Interviewer: What is the target, and where is its site?

Designer: It is a DUF2288 domain-containing protein from Kangiellaceae. The binder, a nanobody, sits where target helices, strands and loops meet. Every structure and binding effect discussed here is computed, not measured.

Interviewer: The target sequence is: MNKDKDSQQNDLEQKTDSFTQLTPREELVAKLNGETAIVAWKEIERFFAKGNLLLIDQDVDLINCAADLSLDNAEEIKPLIDSEKIQRMPMEFVKENCKPETEFWTVVVAPYILSQLKK

The starting nanobody is: EVQLVESGGGLVQAGGSLRLSCAASGFTFRLDQMYWYRQAPGKQRVVVASILGTFFAEYSNSVKGRFTISRDNAKNTVYLQMNSLKPEDTAVYYCARDDFGSDSGEYHWGQGTQVTVSS

Structure prediction before any mutation:
């Protein structure tokens, strides 16, 4: 049996708790946003050499992608990999786009270093 | 203390299959790049497969299409599914860990598990 007053009061109590607490995903997104920085290629080139630098397509929301990678959210991540919107940094991209001063939005989601070319 | 323990090796006829496991402890398993290497009698140890995080696997040409590396972070275990085995696959197989937080460049190695493929 659906009790509207009890359901509404429970919803308000949950909403009040939500106003004072972030969900685990919301906390992760806030953390990742604060850890995201503009970094020059010369500073991240070593991660390309190690093989843990990822190229994130410019159409992708970097922070949501970082959160989904951190959470192993395969439902969201696998389509992006299949469409090459997330990939290990390709040598061809480096040859065509990377000078020492070329800037990337960068965030660490160990073991990954995520990089997105800054416009 | 870092420990890597391989299992699942044995004797198998050509064309057969084996699944190797590497149980890992003493480090944050999700944060490392994990490898399978093999060493045939009288030869040097060579990479067979690697996995970066959950989603990014690479293979040597000699095993591509026949072997599959995977990991289960909840069980702290890396797997190597070996199908269509050939006598050339006879070797001791080693699990290895690359710690991106270490500047030493040294891997942690398991003790190895013997795989023997008879014709």
């Amino acid at each position: 049996m659906n009790k509207d007053k009890d359901s509404q009061q429970n919803d308000l109590e949950q909403k009040t708790d939500s106003f004072t607490q972030l969900t685990p995903r919301e906390e992760l997104v806030a953390k990742l946003n604060g850890e995201t920085a503009i970094v020059a290629w010369k500073e991240i080139e070593r991660f390309f050499a190690k093989g843990n630098l990822l190229l994130i397509d410019q159409d992708v929301d970097l922070i949501n992608c970082a959160a989904d990678l951190s959470l192993d959210n395969a439902e969201e991540i696998k389509p992006l990999i299949d469409s090459e919107k997330i990939q290990r940094m390709p040598m061809e991209f480096v040859k065509e786009n990377c000078k020492p001063e070329t800037e990337f939005w960068t965030v660490v989601v160990a073991p990954y270093i995520l990089s997105q070319l800054k416009k | 203390e870092v420990q890597l323990v391989e299992s699942g090796g044995g004797l198998v006829q050509a064309g057969g299959s084996l699944r190797l496991s590497c149980a890992a402890s003493g480090f944050t398993f999700r944060l490392d790049q994990m490898y399978w290497y093999r060493q045939a009698p009288g030869k040097q140890r060579v990479v067979v497969a690697s996995i970066l995080g959950t989603f990014f696997a690479e293979y040597s040409n000699s095993v591509k299409g026949r072997f599959t590396i995977s990991r289960d972070n909840a069980k702290n275990t890396v797997y190597l599914q070996m199908n269509s085995l050939k006598p050339e696959d006879t070797a001791v197989y080693y699990c290895a860990r690359d710690d991106f937080g270490s500047d030493s460049g040294e891997y942690h190695w398991g003790q190895g598990t013997q795989v023997t493929v008879s014709s």

Numbering runs sequentially along each chain, without an antibody scheme. Each variant comes from the parent, the best design so far. How does D32V with G53M change binding?

Designer: Binder D32 in CDR1 grazes target P111, and G53 in CDR2 grazes P111 and Y112. The pair erodes predicted binding. No reliable pose emerges, and neither substitution can be blamed alone.

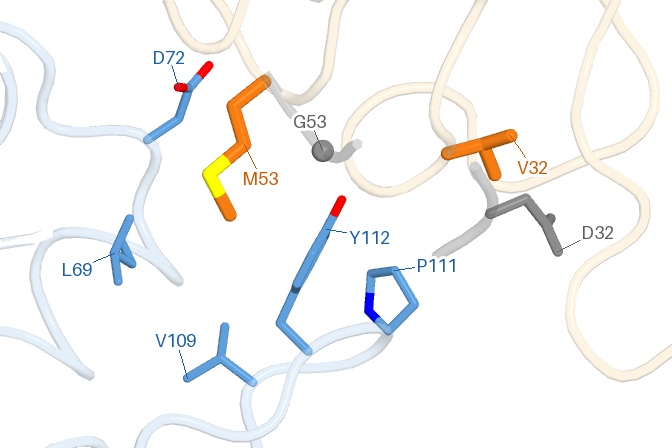
Binder D32V and G53M, old side chains gray and new orange, with target residues including D72, P111 and Y112 in blue. The close-ups each come from a single predicted structure, whose polar contacts are dashed; the discussion ignores those that don't recur across predictions.

Interviewer: Is L31D with T54L predicted to bind less well than the parent?

Designer: Binder L31 rests against target A110, while T54 hydrogen-bonds to target D72 and has a backbone hydrogen bond with Y112. No, far better binding is predicted, and this becomes the parent. D31 still meets A110, L54 lies against D72 and keeps the backbone bond, and binder Q33 gains a hydrogen bond to the backbone of target K50. The loops may settle better, though neither substitution earns separate credit.

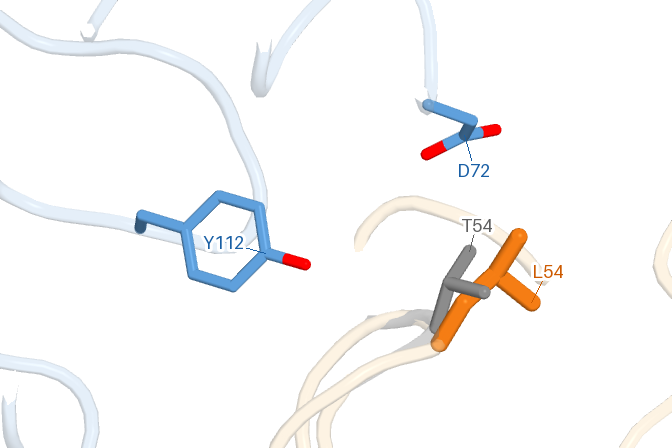
Binder T54L with target D72 and Y112.

Interviewer: Your verdict on L52E: help, hindrance or neither?

Designer: Binder L52 in CDR2 nestles among target N52, R88, P111 and Y112. A large hindrance, by prediction. The variant finds no dependable pose, perhaps because burying a carboxylate here costs more than nearby R88 repays.

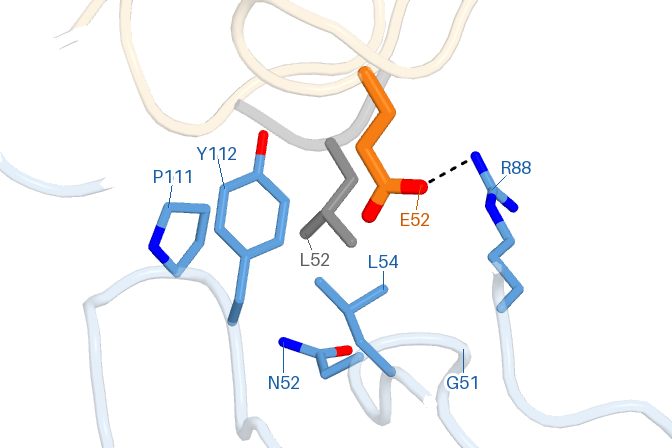
Binder L52E with target N52, R88, P111 and Y112.

Interviewer: Does G53F reduce the predicted hold on the target?

Designer: The binder's glycine just reaches target P111 and Y112. Yes, the modelled hold is greatly reduced. With no trustworthy pose, I can only infer that the ring lacks room or the loop needs glycine's flexibility.

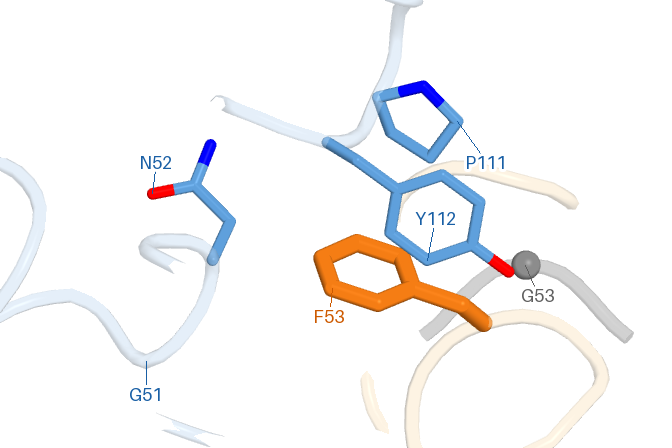
Binder G53F with target G51, N52, P111 and Y112.

Interviewer: What is the expected effect of L52Y with F55L?

Designer: Binder L52 occupies its niche by target P111 and Y112, while F55 lies against target L69, D72, A74, I77, K78 and I81. The pair is expected to diminish binding sharply. No clear pose results; tyrosine might crowd one spot, or leucine underfill the other.

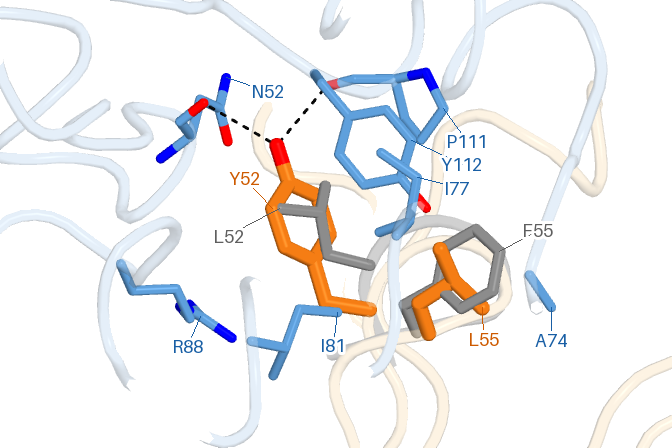
Binder L52Y and F55L with target N52, I77, I81, R88 and Y112.

Interviewer: Is R30H worth pursuing?

Designer: Binder R30 in CDR1 forms a salt bridge with target D72. No, the variant is predicted to bind worse. Histidine merely brushes target A110 and P111; shorter and mostly neutral, it probably cannot replace the charge pairing.

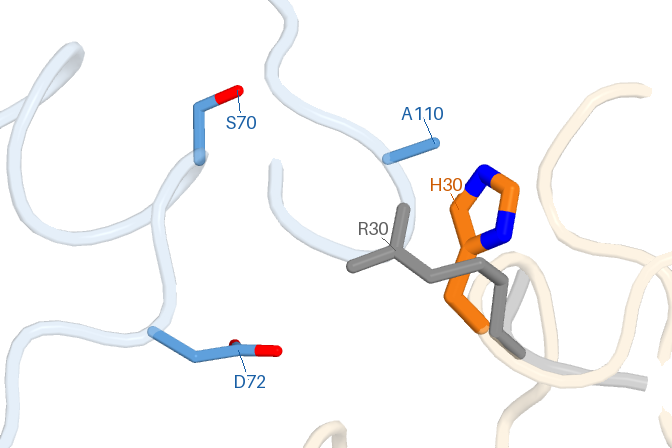
Binder R30H with target S70, D72 and A110.

Interviewer: Briefly, how does Y107L change binding?

Designer: Binder Y107 in CDR3 has no lasting target contact. The substitution boosts predicted binding and is carried forward. Leucine has no lasting contact either, so the contacts don't explain the gain.

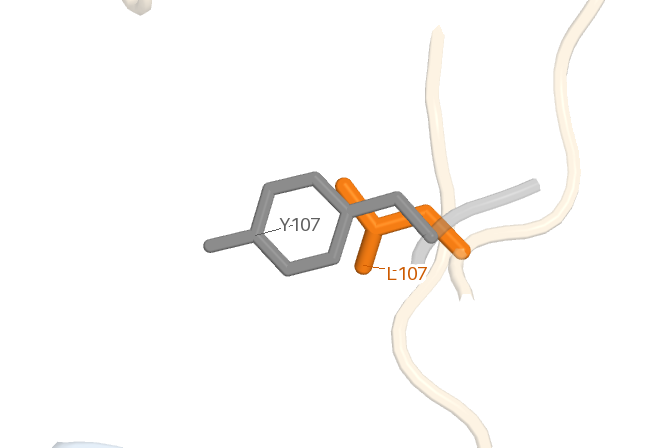
Binder Y107L, with no target residue near enough to draw.

Interviewer: Is weaker binding expected from F100M?

Designer: In this parent, binder F100 in CDR3 presses against target V108, A110, P111 and I113. Yes, weaker binding is predicted. Methionine lies against target K50 and N52 instead, and binder D31, Q33 and F55 lose their respective contacts with target A110, K50 and K78. The broad, rigid ring probably suits that nonpolar patch better than a flexible chain.

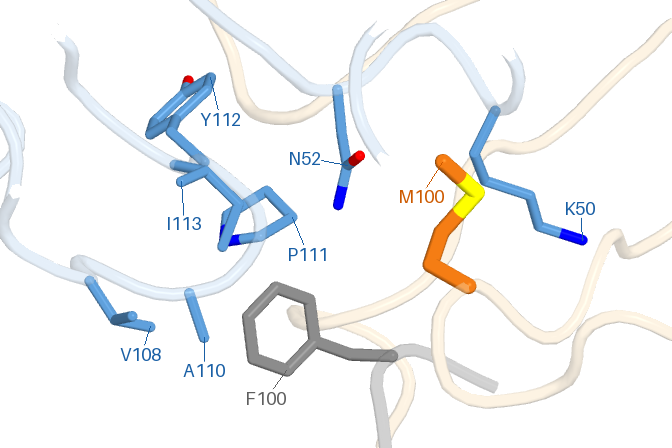
Binder F100M with target K50, N52, V108, A110, P111 and I113.

Interviewer: Is D31S with F55K a help, a hindrance or neither?

Designer: Binder D31 touches target A110, and F55 covers the patch around target L69, I77 and I81. A major predicted hindrance. There is no reliable pose. Lysine's charge on a largely hydrophobic surface is a plausible cause, but serine may contribute.

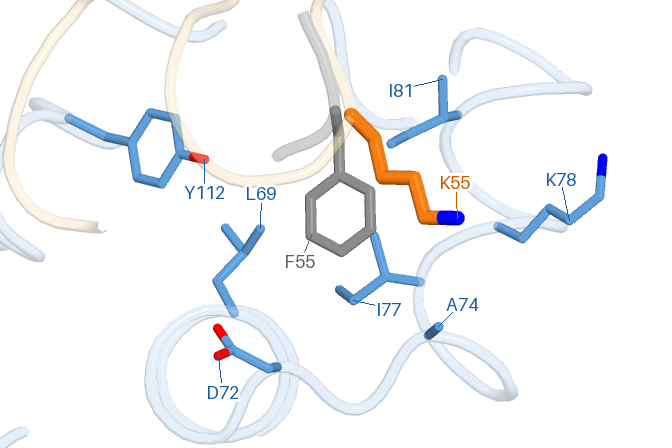
Binder F55K with target L69, A74, I77, K78 and I81.

Interviewer: Does G101Y loosen the modelled hold?

Designer: Binder G101 in CDR3 makes no consistent target contact. No, the computed hold becomes firmer, and this is the new parent. Tyrosine only skims target A110, which hardly explains the result; replacing glycine might steady the loop.

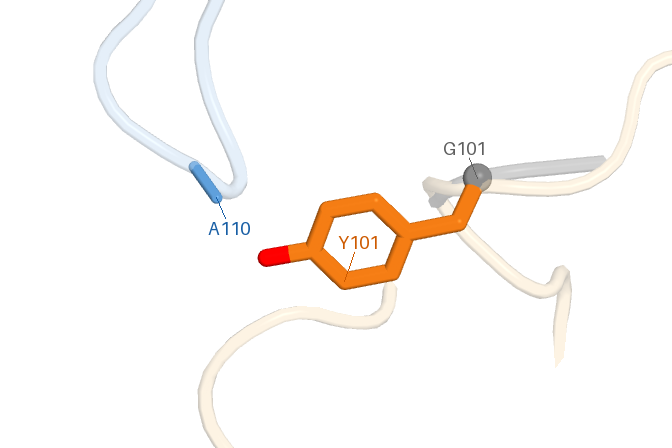
Binder G101Y with target A110.

Interviewer: What should we expect from L52S with L54R?

Designer: Binder L52 contacts target N52, R88, P111 and Y112, and binder L54 leans on target D72. The pair is expected to diminish binding greatly. Both new residues make backbone hydrogen bonds with Y112, and R54 still meets D72, but the packing at 52 disappears, as do binder Q33's hydrogen bonds to target K50 and R88. Losing leucine's bulk at 52 may matter, though the pair leaves that unresolved.

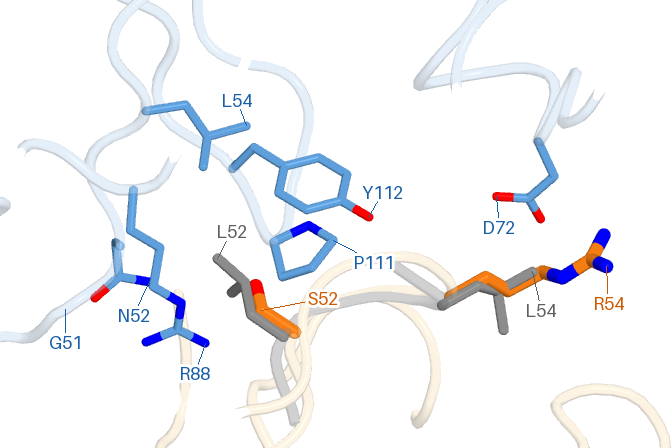
Binder L52S and L54R with target N52, D72, R88, P111 and Y112.

Interviewer: Is the G53H variant worth pursuing?

Designer: Binder G53 still makes only glancing contact with target P111 and Y112. No, predicted binding is far worse. Histidine packs against both and against target D72, to which it also hydrogen-bonds, yet binder D31 loses target A110 and binder F100 loses target V108. Bulk here may displace the other loops, which would fit the methionine and phenylalanine variants too.

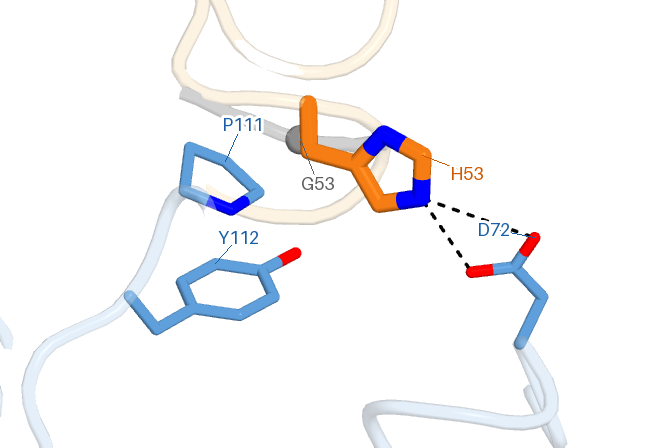
Binder G53H with target D72, P111 and Y112.

Interviewer: How does F55Y change binding?

Designer: Binder F55 spans target L69, D72, A74, I77, K78 and I81. The substitution leaves predicted binding about as is, so the parent stays. Tyrosine keeps all those contacts except D72, suggesting that the shared ring does the work.

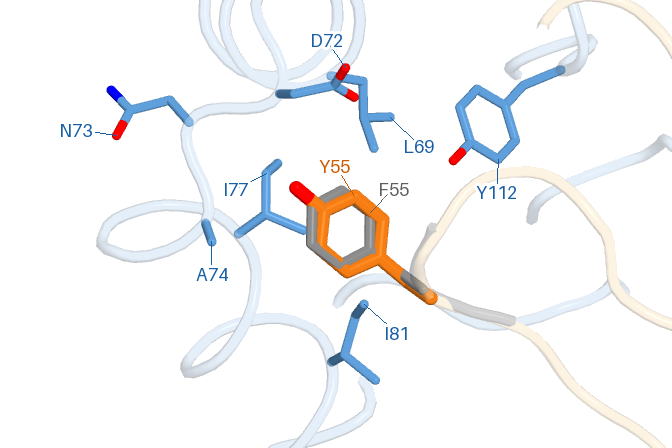
Binder F55Y with target L69, D72, A74, I77 and I81.

Interviewer: Would the F55A variant be expected to bind less well?

Designer: It replaces the same binder ring on that mostly helical target patch. Yes, weaker binding is predicted. Alanine scarcely reaches target I81, presumably leaving the hydrophobic surface uncovered.

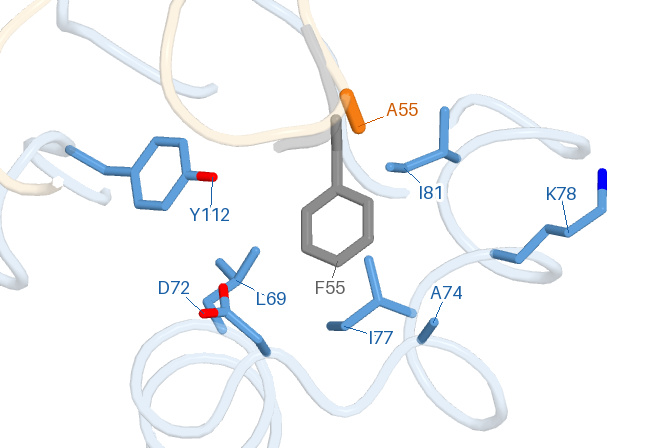
Binder F55A with target L69, A74, I77, K78 and I81.

Interviewer: What is your verdict on D31W?

Designer: Binder D31 sits against target A110. A severe hindrance in the prediction. Tryptophan keeps that contact, but binder R30 loses its salt bridge to target D72, Q33 its hydrogen bond to target K50, and F100 its contact with target V108. The large ring may push its neighbours out of place.

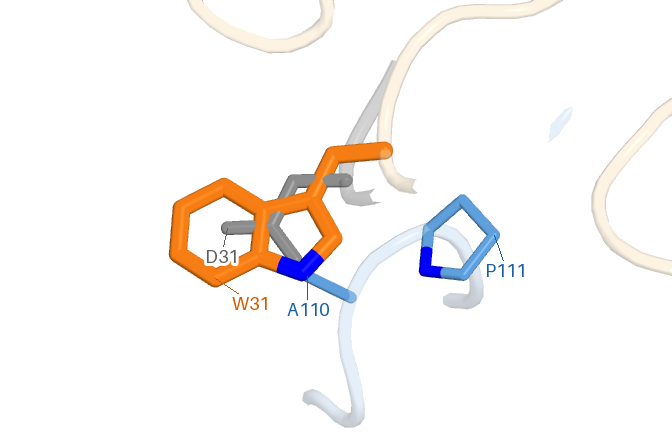
Binder D31W with target A110 and P111.

Interviewer: Does E58D reduce the computed hold?

Designer: Binder E58 in CDR2 lies along target R88 and forms a salt bridge with it. No, the predicted hold is essentially unaffected, and the parent stays. Aspartate loses the packing but keeps the bridge, so charge seems to matter more than length.

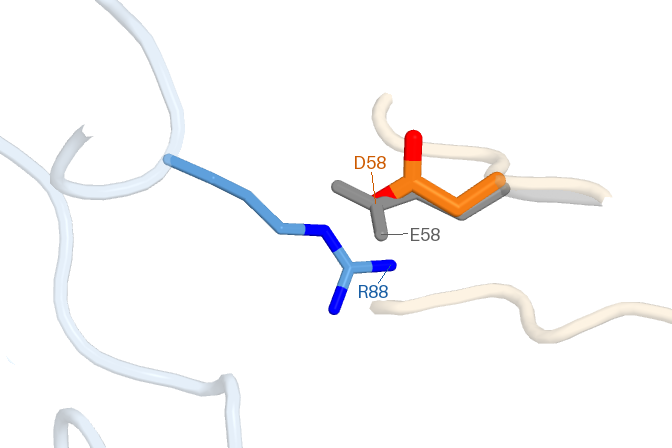
Binder E58D with target R88.

Interviewer: What is the expected effect of D103E?

Designer: Binder D103 in CDR3 has a salt bridge with target R46. The substitution is expected to have no appreciable effect, so aspartate remains. Glutamate makes no persistent contact, suggesting that this bridge adds little.

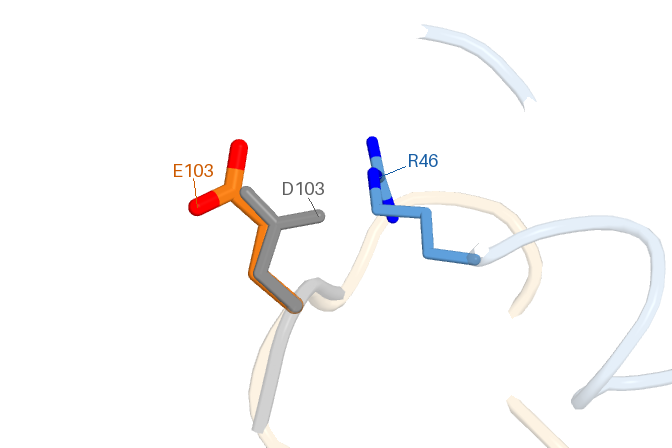
Binder D103E with target R46.

Interviewer: Is D31Y with F56E worth pursuing?

Designer: Binder D31 meets target A110. Binder F56 sits among target L54, I81, I86, Q87, R88 and Y112, with a backbone hydrogen bond to R88. No, the variant is predicted to bind far worse. It has no convincing pose; charge in that largely nonpolar site, bulk at 31, or both could be responsible.

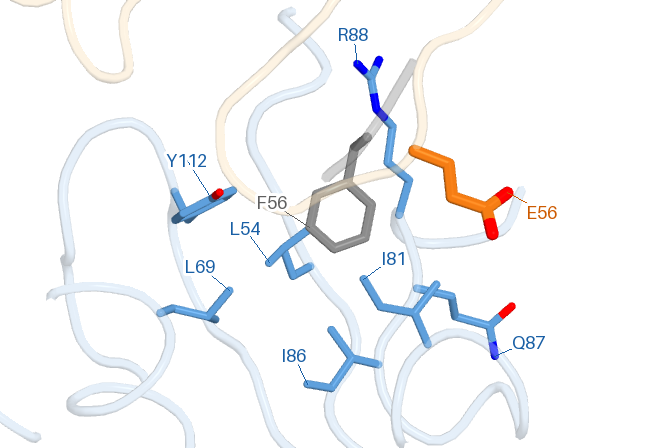
Binder F56E, laid onto the parent's pose, with target L54, I81, I86, R88 and Y112.

Interviewer: Which design is best overall?

Designer: The one carrying L31D, T54L, G101Y and Y107L. It is predicted to bind far better than the start, with a confidently modelled interface.

Its sequence is: EVQLVESGGGLVQAGGSLRLSCAASGFTFRDDQMYWYRQAPGKQRVVVASILGLFFAEYSNSVKGRFTISRDNAKNTVYLQMNSLKPEDTAVYYCARDDFYSDSGELHWGQGTQVTVSS

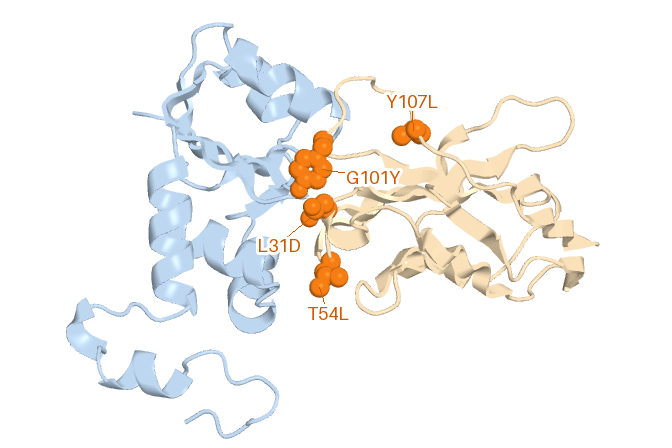
The whole final complex, target pale blue and binder pale orange, with side chains that differ from the start as orange spheres.

Interviewer: What does this target want from a binder?

Designer: The predictions favor a hydrophobic CDR2: leucine at 52 against target P111 and Y112, phenylalanine or tyrosine at 55 on the helical patch, and phenylalanine at 56 by target I86, with glycine kept at 53. In CDR3 they favor phenylalanine at 100 against target V108 and I113, plus tyrosine at 101 and leucine at 107 for less evident reasons.

Around that core, they favor arginine at binder position 30 for target D72, and accept either acidic residue at 58 for target R88. Binder D31 and L54 are favored as a pair, and Q33 supplies hydrogen bonds to target K50 and R88. The predictions argue against bulk at 53, large aromatics at 31, shrinking 55, and charge at 52. Charge at 55 or 56 also looks unfavorable, though that evidence comes only from paired substitutions.